# Antibody Fv mutations against a Streptomyces PRC-barrel domain protein

Target, a PRC-barrel domain containing protein from Streptomyces: MITAEDIGCQVEDQEGRVGILRAVIRDYEDPAEAPGERRKRPTAFLRAEGGGTEWLVPPEHVRRAP

Starting Fv, numbered sequentially along each chain: VH: QVQLVQSGAEVKKPGSSVKVSCKASGGSSRVNRFSWVRQAPGQGLEWMGWINIKLGTTNYAQKFQGRVIITADESSNTAYMELNSLKSEDTAVYYCAKAVIDSSSGGSGRGLPSTYIWGQGTMVTVSS VL: DIVLTQTPLSLPVSLGDQASISCRSSQSLLDSYGENNLHWYLQKPGQSPKLLIYKASNRASGVPDRFSGSGSGTDFTLKISRVEAEDLGVYFCSQTSFNFTMTFGAGTKLELK

Structure prediction before any mutation:
């Protein structure tokens, strides 16, 4: 599985999207969730090489691209 | 929206190979994966493998490892599936499939996969 | 390797009946986000499979509300509250998230008595 050593590397998520691994945060609370429903959970942050919005996925659904 | 168009039906002899194409057109998607699934007459769906066309990486189902070669041409948005050493039990409809993530599911990355789009299928008949 | 086991393999019904189809996974399909990565498809004769339910309980666009999915972890159920003729065909459960593989159940044929 991916680790902090993979930050900055190209990665693929479970849907086949390709991006750069920006961060892996073990206890991330997503501010887009409703205040009473926020949970701490491991989160991988991906961003396309050409820029754009990051997307968040469970780290277990991400792997390093070759 | 995204459409998957596959090459036409084929009749093959045992021991030969077949190569089926799947071209994606229309719409846009950040999903780079093409999956290949087959279905023998009266049988269930069998996943064969997939390719990420941006990375060129593949995963094969264990049953097909060593017999299937999945390739792609990113510039034409086309995936190919080649199955070697054909036997009569390889007679099946071969489908390509691709996940489509609409804008609501791809924004902040918290969305769910929306749907899978399937090609029309390619009948491959293996007979003497 | 993930195995999906569907029961029953054949489900004879009368129109208007309720129908219930089970899918059991050899490992949990619940991810760290609390999402169950199990999907349901319907395949009518001569057609490609069509997505009905994704992530255990979410209906795909255009799917009537008589279809519902439930379950978590390893045990999942698809229910049809009132079977119509257009619902006849083979139902498959599927996963596409774990081990970077795609897995299908053997299918459940929904057919008239």
């Amino acid at each position: 599985m991916i680790t902090a050593e993979d930050i900055g590397c190209q990665v693929e998520d479970q849907e086949g999207r390709v991006g750069i691994l920006r961060a892996v945060i073990r206890d991330y609370e997503d501010p887009a969730e409703a205040p009473g429903e926020r949970r701490k959970r491991p989160t991988a942050f991906l961003r396309a090489e050409g820029g754009g919005t990051e997307w968040l996925v469970p780290p277990e659904h991400v792997r390093r691209a070759p | 929206q995204v459409q998957l168009v596959q090459s036409g039906a084929e009749v093959k002899k045992p021991g030969s190979s077949v190569k089926v194409s799947c071209k994606a057109s229309g719409g846009s998607s950040r999903v780079n994966r093409f999956s290949w699934v087959r279905q023998a007459p009266g049988q269930g769906l069998e996943w064969m493998g997939w390719i990420n066309i941006k990375l060129g990486t593949t995963n094969y189902a264990q049953k097909f490892q060593g017999r299937v070669i999945i390739t792609a041409d990113e510039s034409s948005n086309t995936a190919y599936m080649e199955l070697n050493s054909l036997k009569s039990e390889d007679t099946a409809v071969y489908y390509c499939a691709k996940a489509v993530i609409d804008s609501s599911s791809g924004g902040s990355g918290r969305g769910l996969p929306s749907t899978y789009i399937w090609g029309q299928g390619t009948m491959v008949t293996v007979s003497s | 390797d993930i195995v999906l086991t569907q029961t029953p393999l054949s489900l004879p019904v009368s129109l208007g009946d309720q129908a219930s189809i089970s899918c059991r996974s050899s490992q949990s399909l619940l991810d760290s986000y609390g999402e169950n990565n199990l999907h349901w498809y319907l395949q009518k004769p001569g057609q490609s499979p069509k997505l009905l339910i994704y992530k255990a309980s979410n209906r795909a666009s255009g799917v009537p509300d008589r279809f519902s999915g439930s379950g978590s972890g390893t045990d999942f159920t698809l229910k049809i509250s009132r079977v119509e003729a257009e619902d006849l065909g083979v139902y498959f459960c599927s996963q596409t998230s774990f081990n970077f593989t795609m897995t299908f159940g053997a299918g459940t044929k929904l057919e008239l008595k």

All structures and binding effects here are model predictions, not experimental findings.

## Heavy-chain Ala99Pro

Ala99Pro improves predicted binding. The CDR-H3 alanine only grazes target Glu15, whereas the proline ring packs against it and may also stiffen the loop's base. This candidate becomes the template.

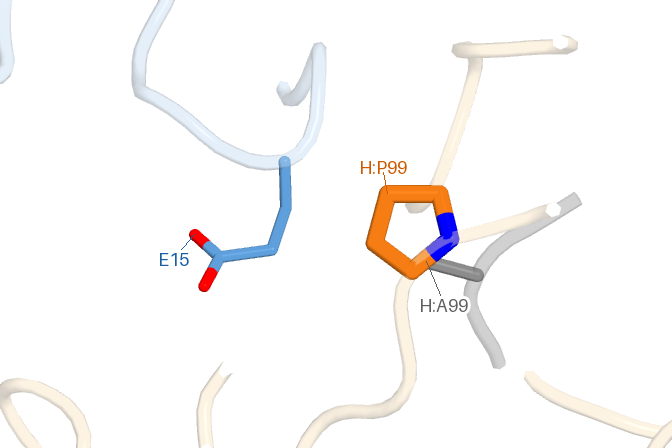
Heavy-chain Ala99Pro beside target Glu15, with the old side chain gray, the new one orange and the target blue. Each close-up shows one of several predicted models, with close polar atoms joined by dashes; the text goes by what most predictions agree on, which may be fewer bonds.

## Light-chain Tyr33Met

With Tyr33Met in CDR-L1, predicted binding is unchanged. Tyrosine packs against target Arg41, Val57 and Pro58 and hydrogen-bonds to Thr43. Methionine reaches target Leu56 but gives up that bond and the Arg41 packing, apparently an even trade. The template keeps tyrosine.

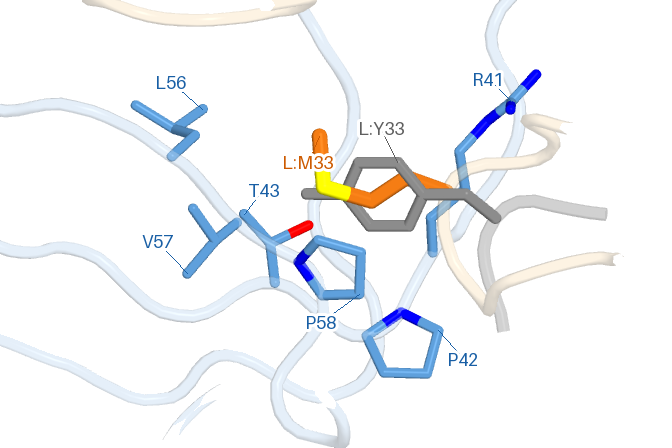
Light-chain Tyr33Met among target Arg41 to Thr43 and Leu56 to Pro58.

## Heavy-chain Arg30Asn, Gly107Pro, Arg110Ser and Tyr116Trp

These four mutations leave predicted binding where it was, and none is kept. Heavy-chain Asn30 rests against target Arg17 as arginine did. The other three, all in CDR-H3, have little or no target contact before or after.

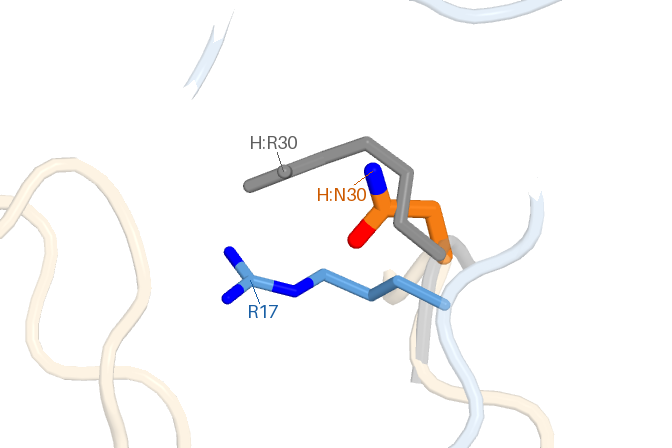
Heavy-chain Arg30Asn beside target Arg17.

## Heavy-chain Pro113Ser with light-chain Tyr33Trp

This candidate is a far better predicted binder and becomes the template. Light-chain Trp33 covers target Arg41, Thr43, Leu56, Val57 and Pro58, and replaces tyrosine's hydrogen bond to Thr43 with one to the Pro42 backbone. The broad indole seems to suit this largely nonpolar patch while still offering a donor.

Heavy-chain Pro113 had no steady contact. Serine, with a hydroxyl and the backbone NH that proline lacks, hydrogen-bonds to target Glu15 through both side chain and backbone. Nearby, heavy-chain Gly109 and Gly111 gain backbone bonds to target Leu56 and Arg17, respectively. Either mutation, or both, could account for the gain.

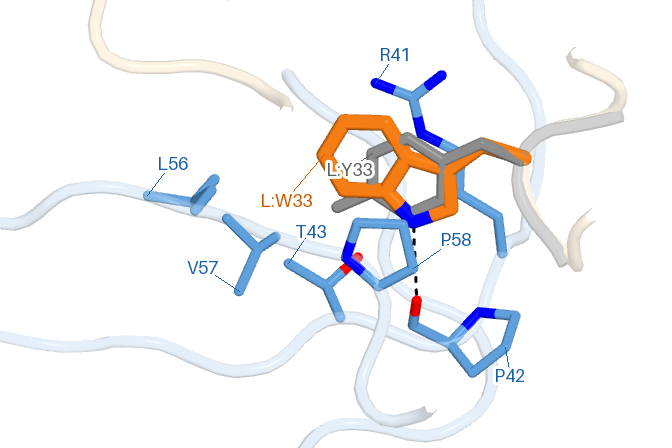
Light-chain Tyr33Trp among target Arg41 to Thr43 and Leu56 to Pro58.

## Heavy-chain Val31Leu, Pro99Ser, Arg110Tyr and Ser114Val

Predicted binding holds level, so the template stands. Heavy-chain Leu31 gains packing against target Arg17, Ser99 hydrogen-bonds to target Glu15, and Val114 remains peripheral. However, heavy-chain Tyr110 cannot keep arginine's salt bridge to target Asp30, and the neighboring glycines lose their backbone bonds. Gains and losses may cancel.

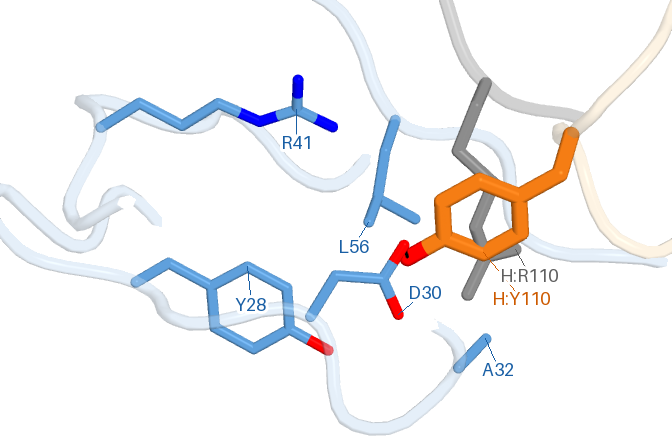
Heavy-chain Arg110Tyr with target Tyr28, Asp30, Ala32, Arg41 and Leu56.

## Heavy-chain Asn32Val and Arg33Ala with light-chain Ser97Ile and Asn99Ser

Predicted binding is sharply reduced, and the candidate is dropped. It has no reliable modelled pose, so only the old contacts offer clues. Heavy-chain Asn32 hydrogen-bonds to the target Gly16 backbone, and heavy-chain Arg33 forms a salt bridge with target Glu12 and bonds to the Gln14 backbone. In CDR-L3, light-chain Ser97 makes backbone bonds to target Gln14 and His61, while Asn99 is marginal. Disturbing so much of this polar network at once probably costs too much, but no single mutation can be blamed.

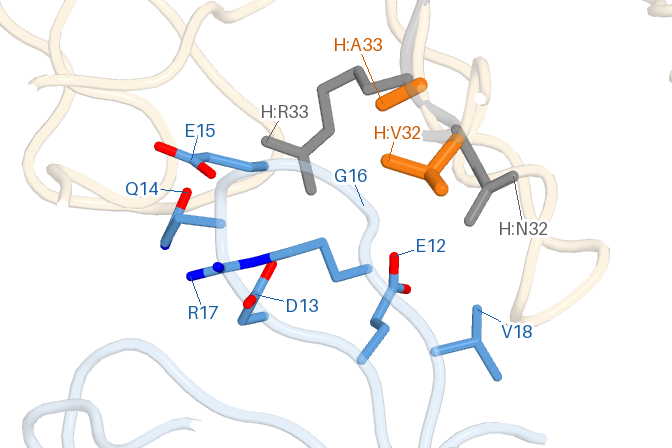
Heavy-chain Asn32Val and Arg33Ala laid onto the template's pose, beside target Glu12 to Val18.

## Heavy-chain Gly109Pro

Gly109Pro makes no appreciable difference to predicted binding and is not adopted. Both residues make the same backbone-to-backbone hydrogen bond with target Leu56, so this contact appears not to need glycine's flexibility.

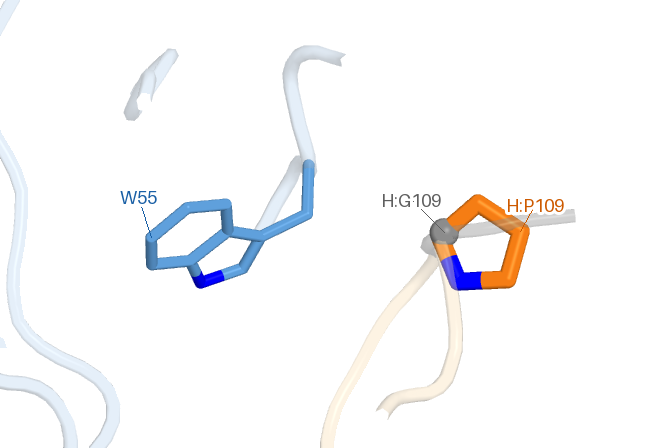
Heavy-chain Gly109Pro near target Trp55.

## Heavy-chain Gly107Tyr, Gly109Pro and Thr115Ile with light-chain Asn37Tyr

Together these improve predicted binding, and all four enter the template. Light-chain Tyr37 packs against target His61, which asparagine only brushed. Heavy-chain Pro109 keeps the bond to target Leu56 and now also lies against Trp55. Heavy-chain Tyr107 grazes target Ala32, and Ile115 has no steady contact. The added packing on two target rings is a plausible explanation, although proline alone brought no benefit.

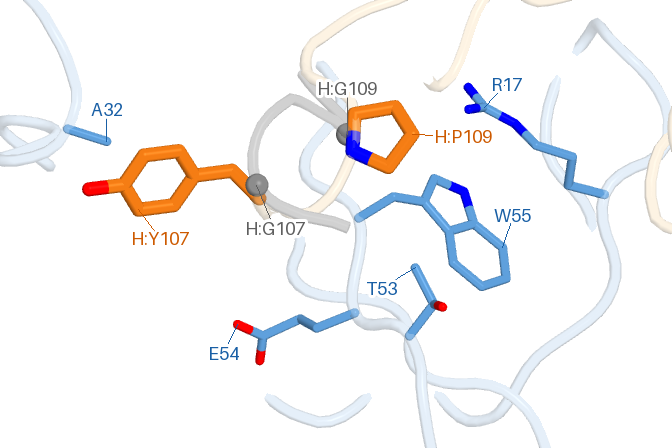
Heavy-chain Gly109Pro and Gly107Tyr with target Arg17, Ala32 and Thr53 to Trp55.

## Heavy-chain Ile101Tyr and Ser108Asn

Predicted binding is unchanged, and neither mutation is kept. Both CDR-H3 positions were marginal. Heavy-chain Tyr101 now hydrogen-bonds to target Glu15 and packs against Glu15 and Arg17, while heavy-chain Asn108 makes a backbone bond to Arg17. The contacts do not explain why this brings no gain.

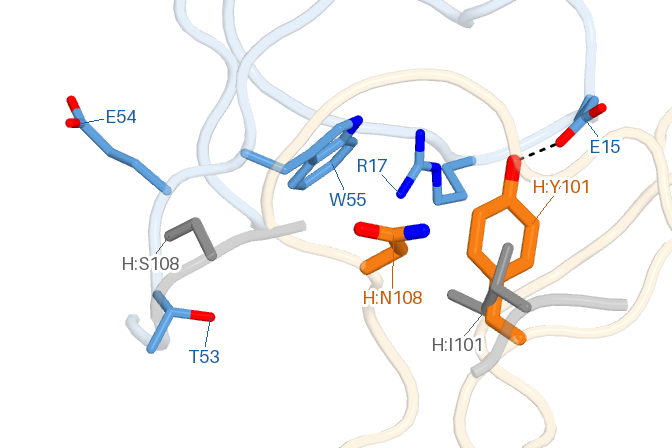
Heavy-chain Ile101Tyr and Ser108Asn with target Glu15, Arg17 and Thr53 to Trp55.

## Heavy-chain Arg30His and Ser114Arg

This pair is neither a better nor a poorer predicted binder, and the template stays. Heavy-chain position 30 remains peripheral. Heavy-chain Arg114 retains serine's backbone bond to target Glu15 and adds packing on Gln14 and Glu15 and a bond to the Gln14 backbone. Heavy-chain Asn59 loses its bond to target Arg63, perhaps offsetting this.

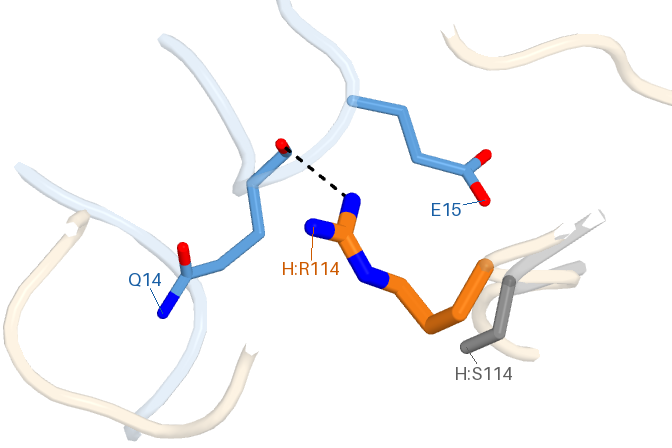
Heavy-chain Ser114Arg beside target Gln14 and Glu15.

## Heavy-chain Thr57Gly with light-chain Phe100Tyr

Predicted binding stays about the same, and both are set aside. Glycine in CDR-H2 removes threonine's hydrogen bond to target Glu12 and its packing on Pro66. In CDR-L3, tyrosine packs against fewer residues than phenylalanine but hydrogen-bonds to the backbone of target His61, Val62 and Arg63, which may compensate.

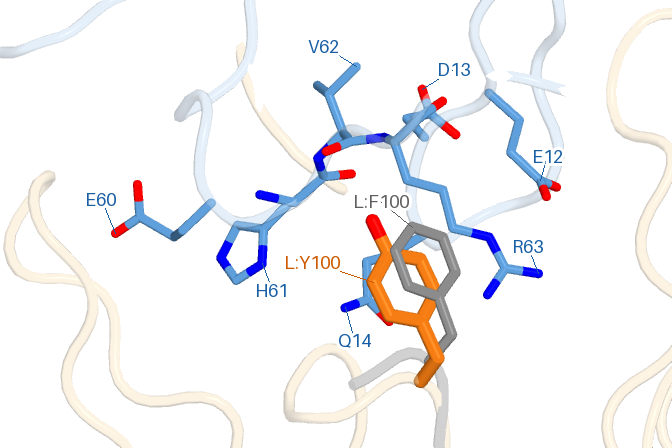
Light-chain Phe100Tyr among target Glu12 to Gln14 and Glu60 to Arg63.

## Heavy-chain Val31Gln and Asn52Ile

The candidate matches the template in predicted binding and does not replace it. Heavy-chain position 31 stays marginal. Heavy-chain Ile52 still packs against target Glu12 but cannot make asparagine's hydrogen bonds to Glu12 and Gly16, and heavy-chain Asn32 loses its Gly16 bonds too. These bonds seem less essential than they look.

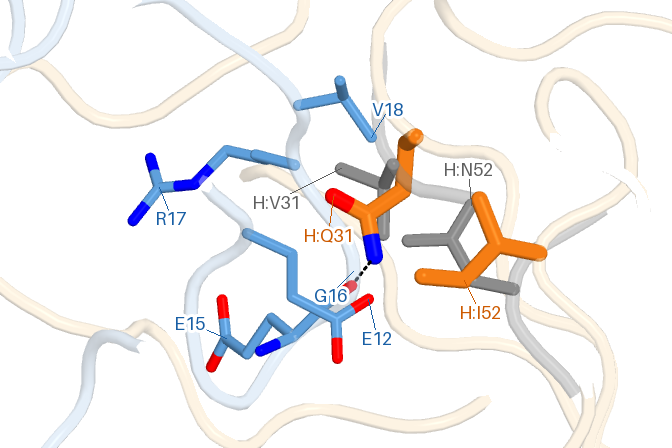
Heavy-chain Asn52Ile and Val31Gln with target Glu12 and Glu15 to Val18.

## Heavy-chain Arg30Asn with light-chain Trp33Tyr

This is a poorer predicted binder, so the template is retained. Light-chain Tyr33 regains the hydrogen bond to target Thr43 but loses tryptophan's bonds to Arg39 and Pro42 and its packing on Thr43, Leu56 and Val57. Heavy-chain position 30 hardly meets the target either way, making the smaller ring the likelier cause.

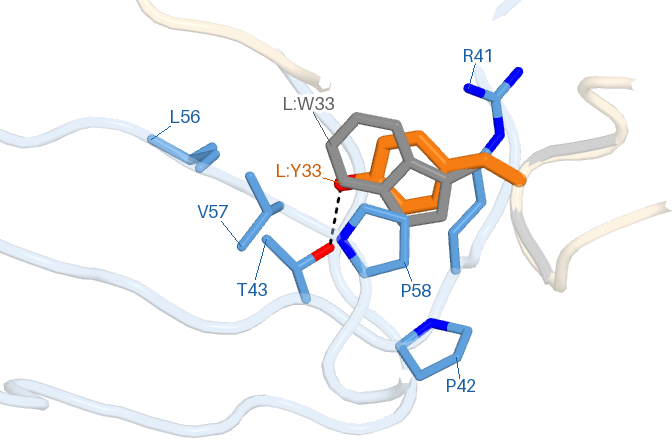
Light-chain Trp33Tyr among target Arg41 to Thr43 and Leu56 to Pro58.

## Heavy-chain Thr57Leu with light-chain Trp33Tyr

Here predicted binding is greatly reduced, and the candidate is discarded. Light-chain Tyr33 again misses target Leu56, Val57 and the Pro42 backbone. Heavy-chain Leu57 keeps the packing on target Pro66 but loses the bond to Glu12. The earlier glycine candidate lost that bond without penalty, so it alone may not explain the steeper fall.

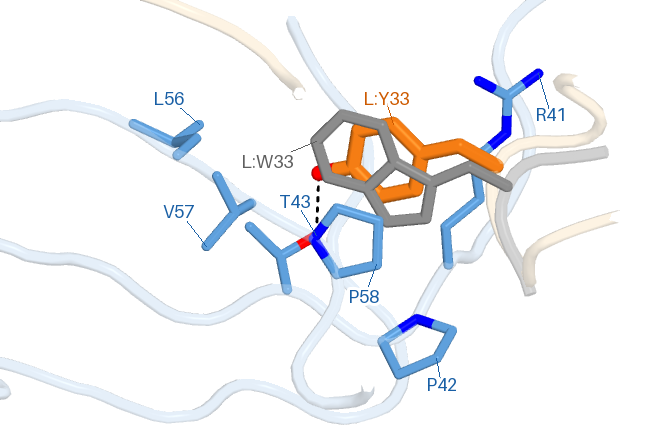
Light-chain Trp33Tyr with target Arg41 to Thr43 and Leu56 to Pro58.

## Heavy-chain Lys54Tyr and Pro99Arg

No clear change in predicted binding follows, and the template stands. Heavy-chain Tyr54 packs against target Val18 as lysine did. Heavy-chain Arg99 keeps proline's packing on target Glu15 and adds a salt bridge, whose benefit may be spent on stripping water from both charges.

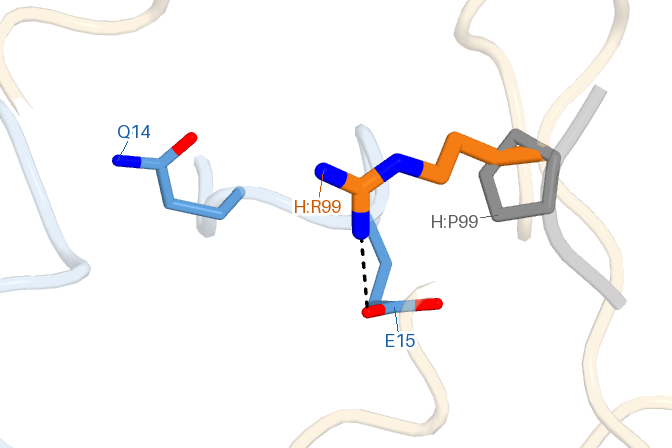
Heavy-chain Pro99Arg beside target Gln14 and Glu15.

## Heavy-chain Arg30Ser, Ile53Thr, Gly106Tyr and Pro109Gly

These mutations leave predicted binding unchanged and are not carried forward. Heavy-chain positions 30, 53 and 106 have little or no target contact. Heavy-chain Gly109 gives up the packing on target Trp55 but keeps the Leu56 backbone bond, suggesting the proline ring is dispensable.

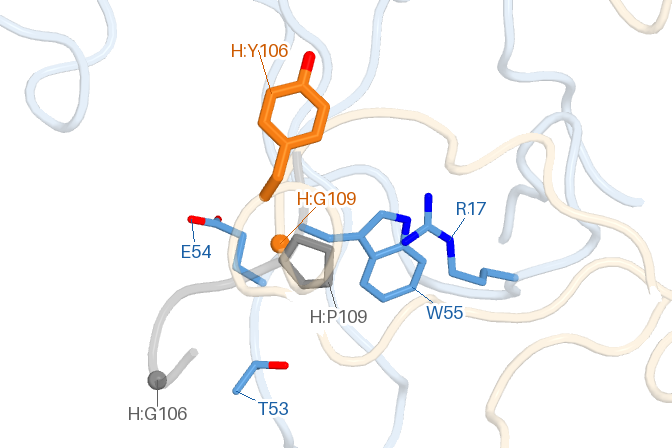
Heavy-chain Pro109Gly and Gly106Tyr with target Arg17 and Thr53 to Trp55.

## Heavy-chain Asn32Met and Pro109Val with light-chain Ser97Thr and Phe100Tyr

Predicted binding is again level, and the template is kept. Heavy-chain Met32 and Val109 lose side-chain contacts but preserve their backbone bonds to target Gly16 and Leu56. Light-chain Thr97 still bonds to target Gln14 and now packs against His61, while light-chain Tyr100 trades some packing for hydrogen bonds. The surviving backbone bonds may explain the tolerance.

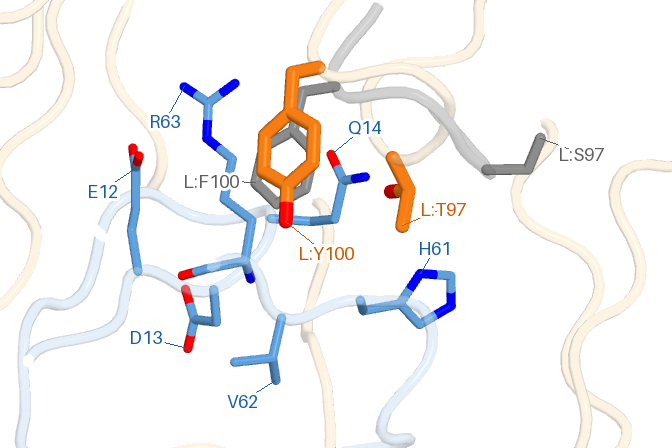
Light-chain Phe100Tyr and Ser97Thr among target Glu12 to Gln14 and His61 to Arg63.

## The resulting design and what the target wants

The best design carries heavy-chain Ala99Pro, Gly107Tyr, Gly109Pro, Pro113Ser and Thr115Ile with light-chain Tyr33Trp and Asn37Tyr. It is a far better predicted binder than the starting Fv, with a confidently modelled interface.

Final sequence: VH: QVQLVQSGAEVKKPGSSVKVSCKASGGSSRVNRFSWVRQAPGQGLEWMGWINIKLGTTNYAQKFQGRVIITADESSNTAYMELNSLKSEDTAVYYCAKPVIDSSSGYSPRGLSSIYIWGQGTMVTVSS VL: DIVLTQTPLSLPVSLGDQASISCRSSQSLLDSWGENYLHWYLQKPGQSPKLLIYKASNRASGVPDRFSGSGSGTDFTLKISRVEAEDLGVYFCSQTSFNFTMTFGAGTKLELK

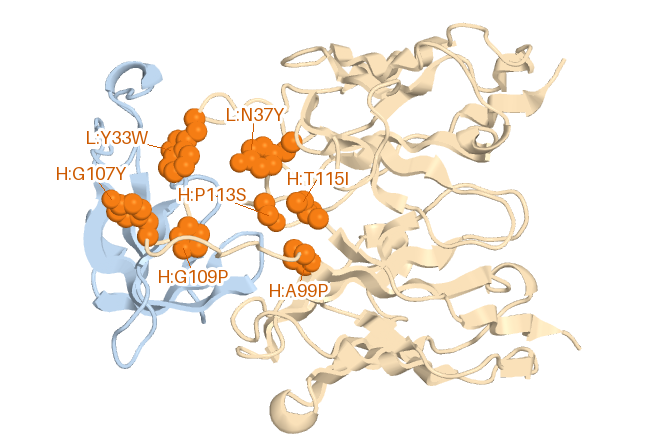
The final complex, with the target pale blue, the Fv pale orange and side chains that differ from the start as orange spheres.

The predictions most clearly favor tryptophan at light-chain 33, spanning target Arg41 to Thr43 and Leu56 to Pro58. Around target Glu15, they favor a residue able to pack at heavy-chain 99, with proline beating alanine, and probably a small hydrogen-bond donor at heavy-chain 113. Aromatics at light-chain 37 and 100 appear to suit the region around target His61, though the tyrosine at 37 was never tested alone.

Heavy-chain 32 and 109 accept different side chains while holding their backbone bonds to target Gly16 and Leu56. Heavy-chain 30 and 31 are permissive, and extra polar contacts to target Glu15 bring no evident further gain. The changes to avoid, by these predictions, are returning light-chain Trp33 to tyrosine, especially alongside heavy-chain Thr57Leu, and replacing the polar residues at heavy-chain 32 and 33 and light-chain 97 with nonpolar ones all at once.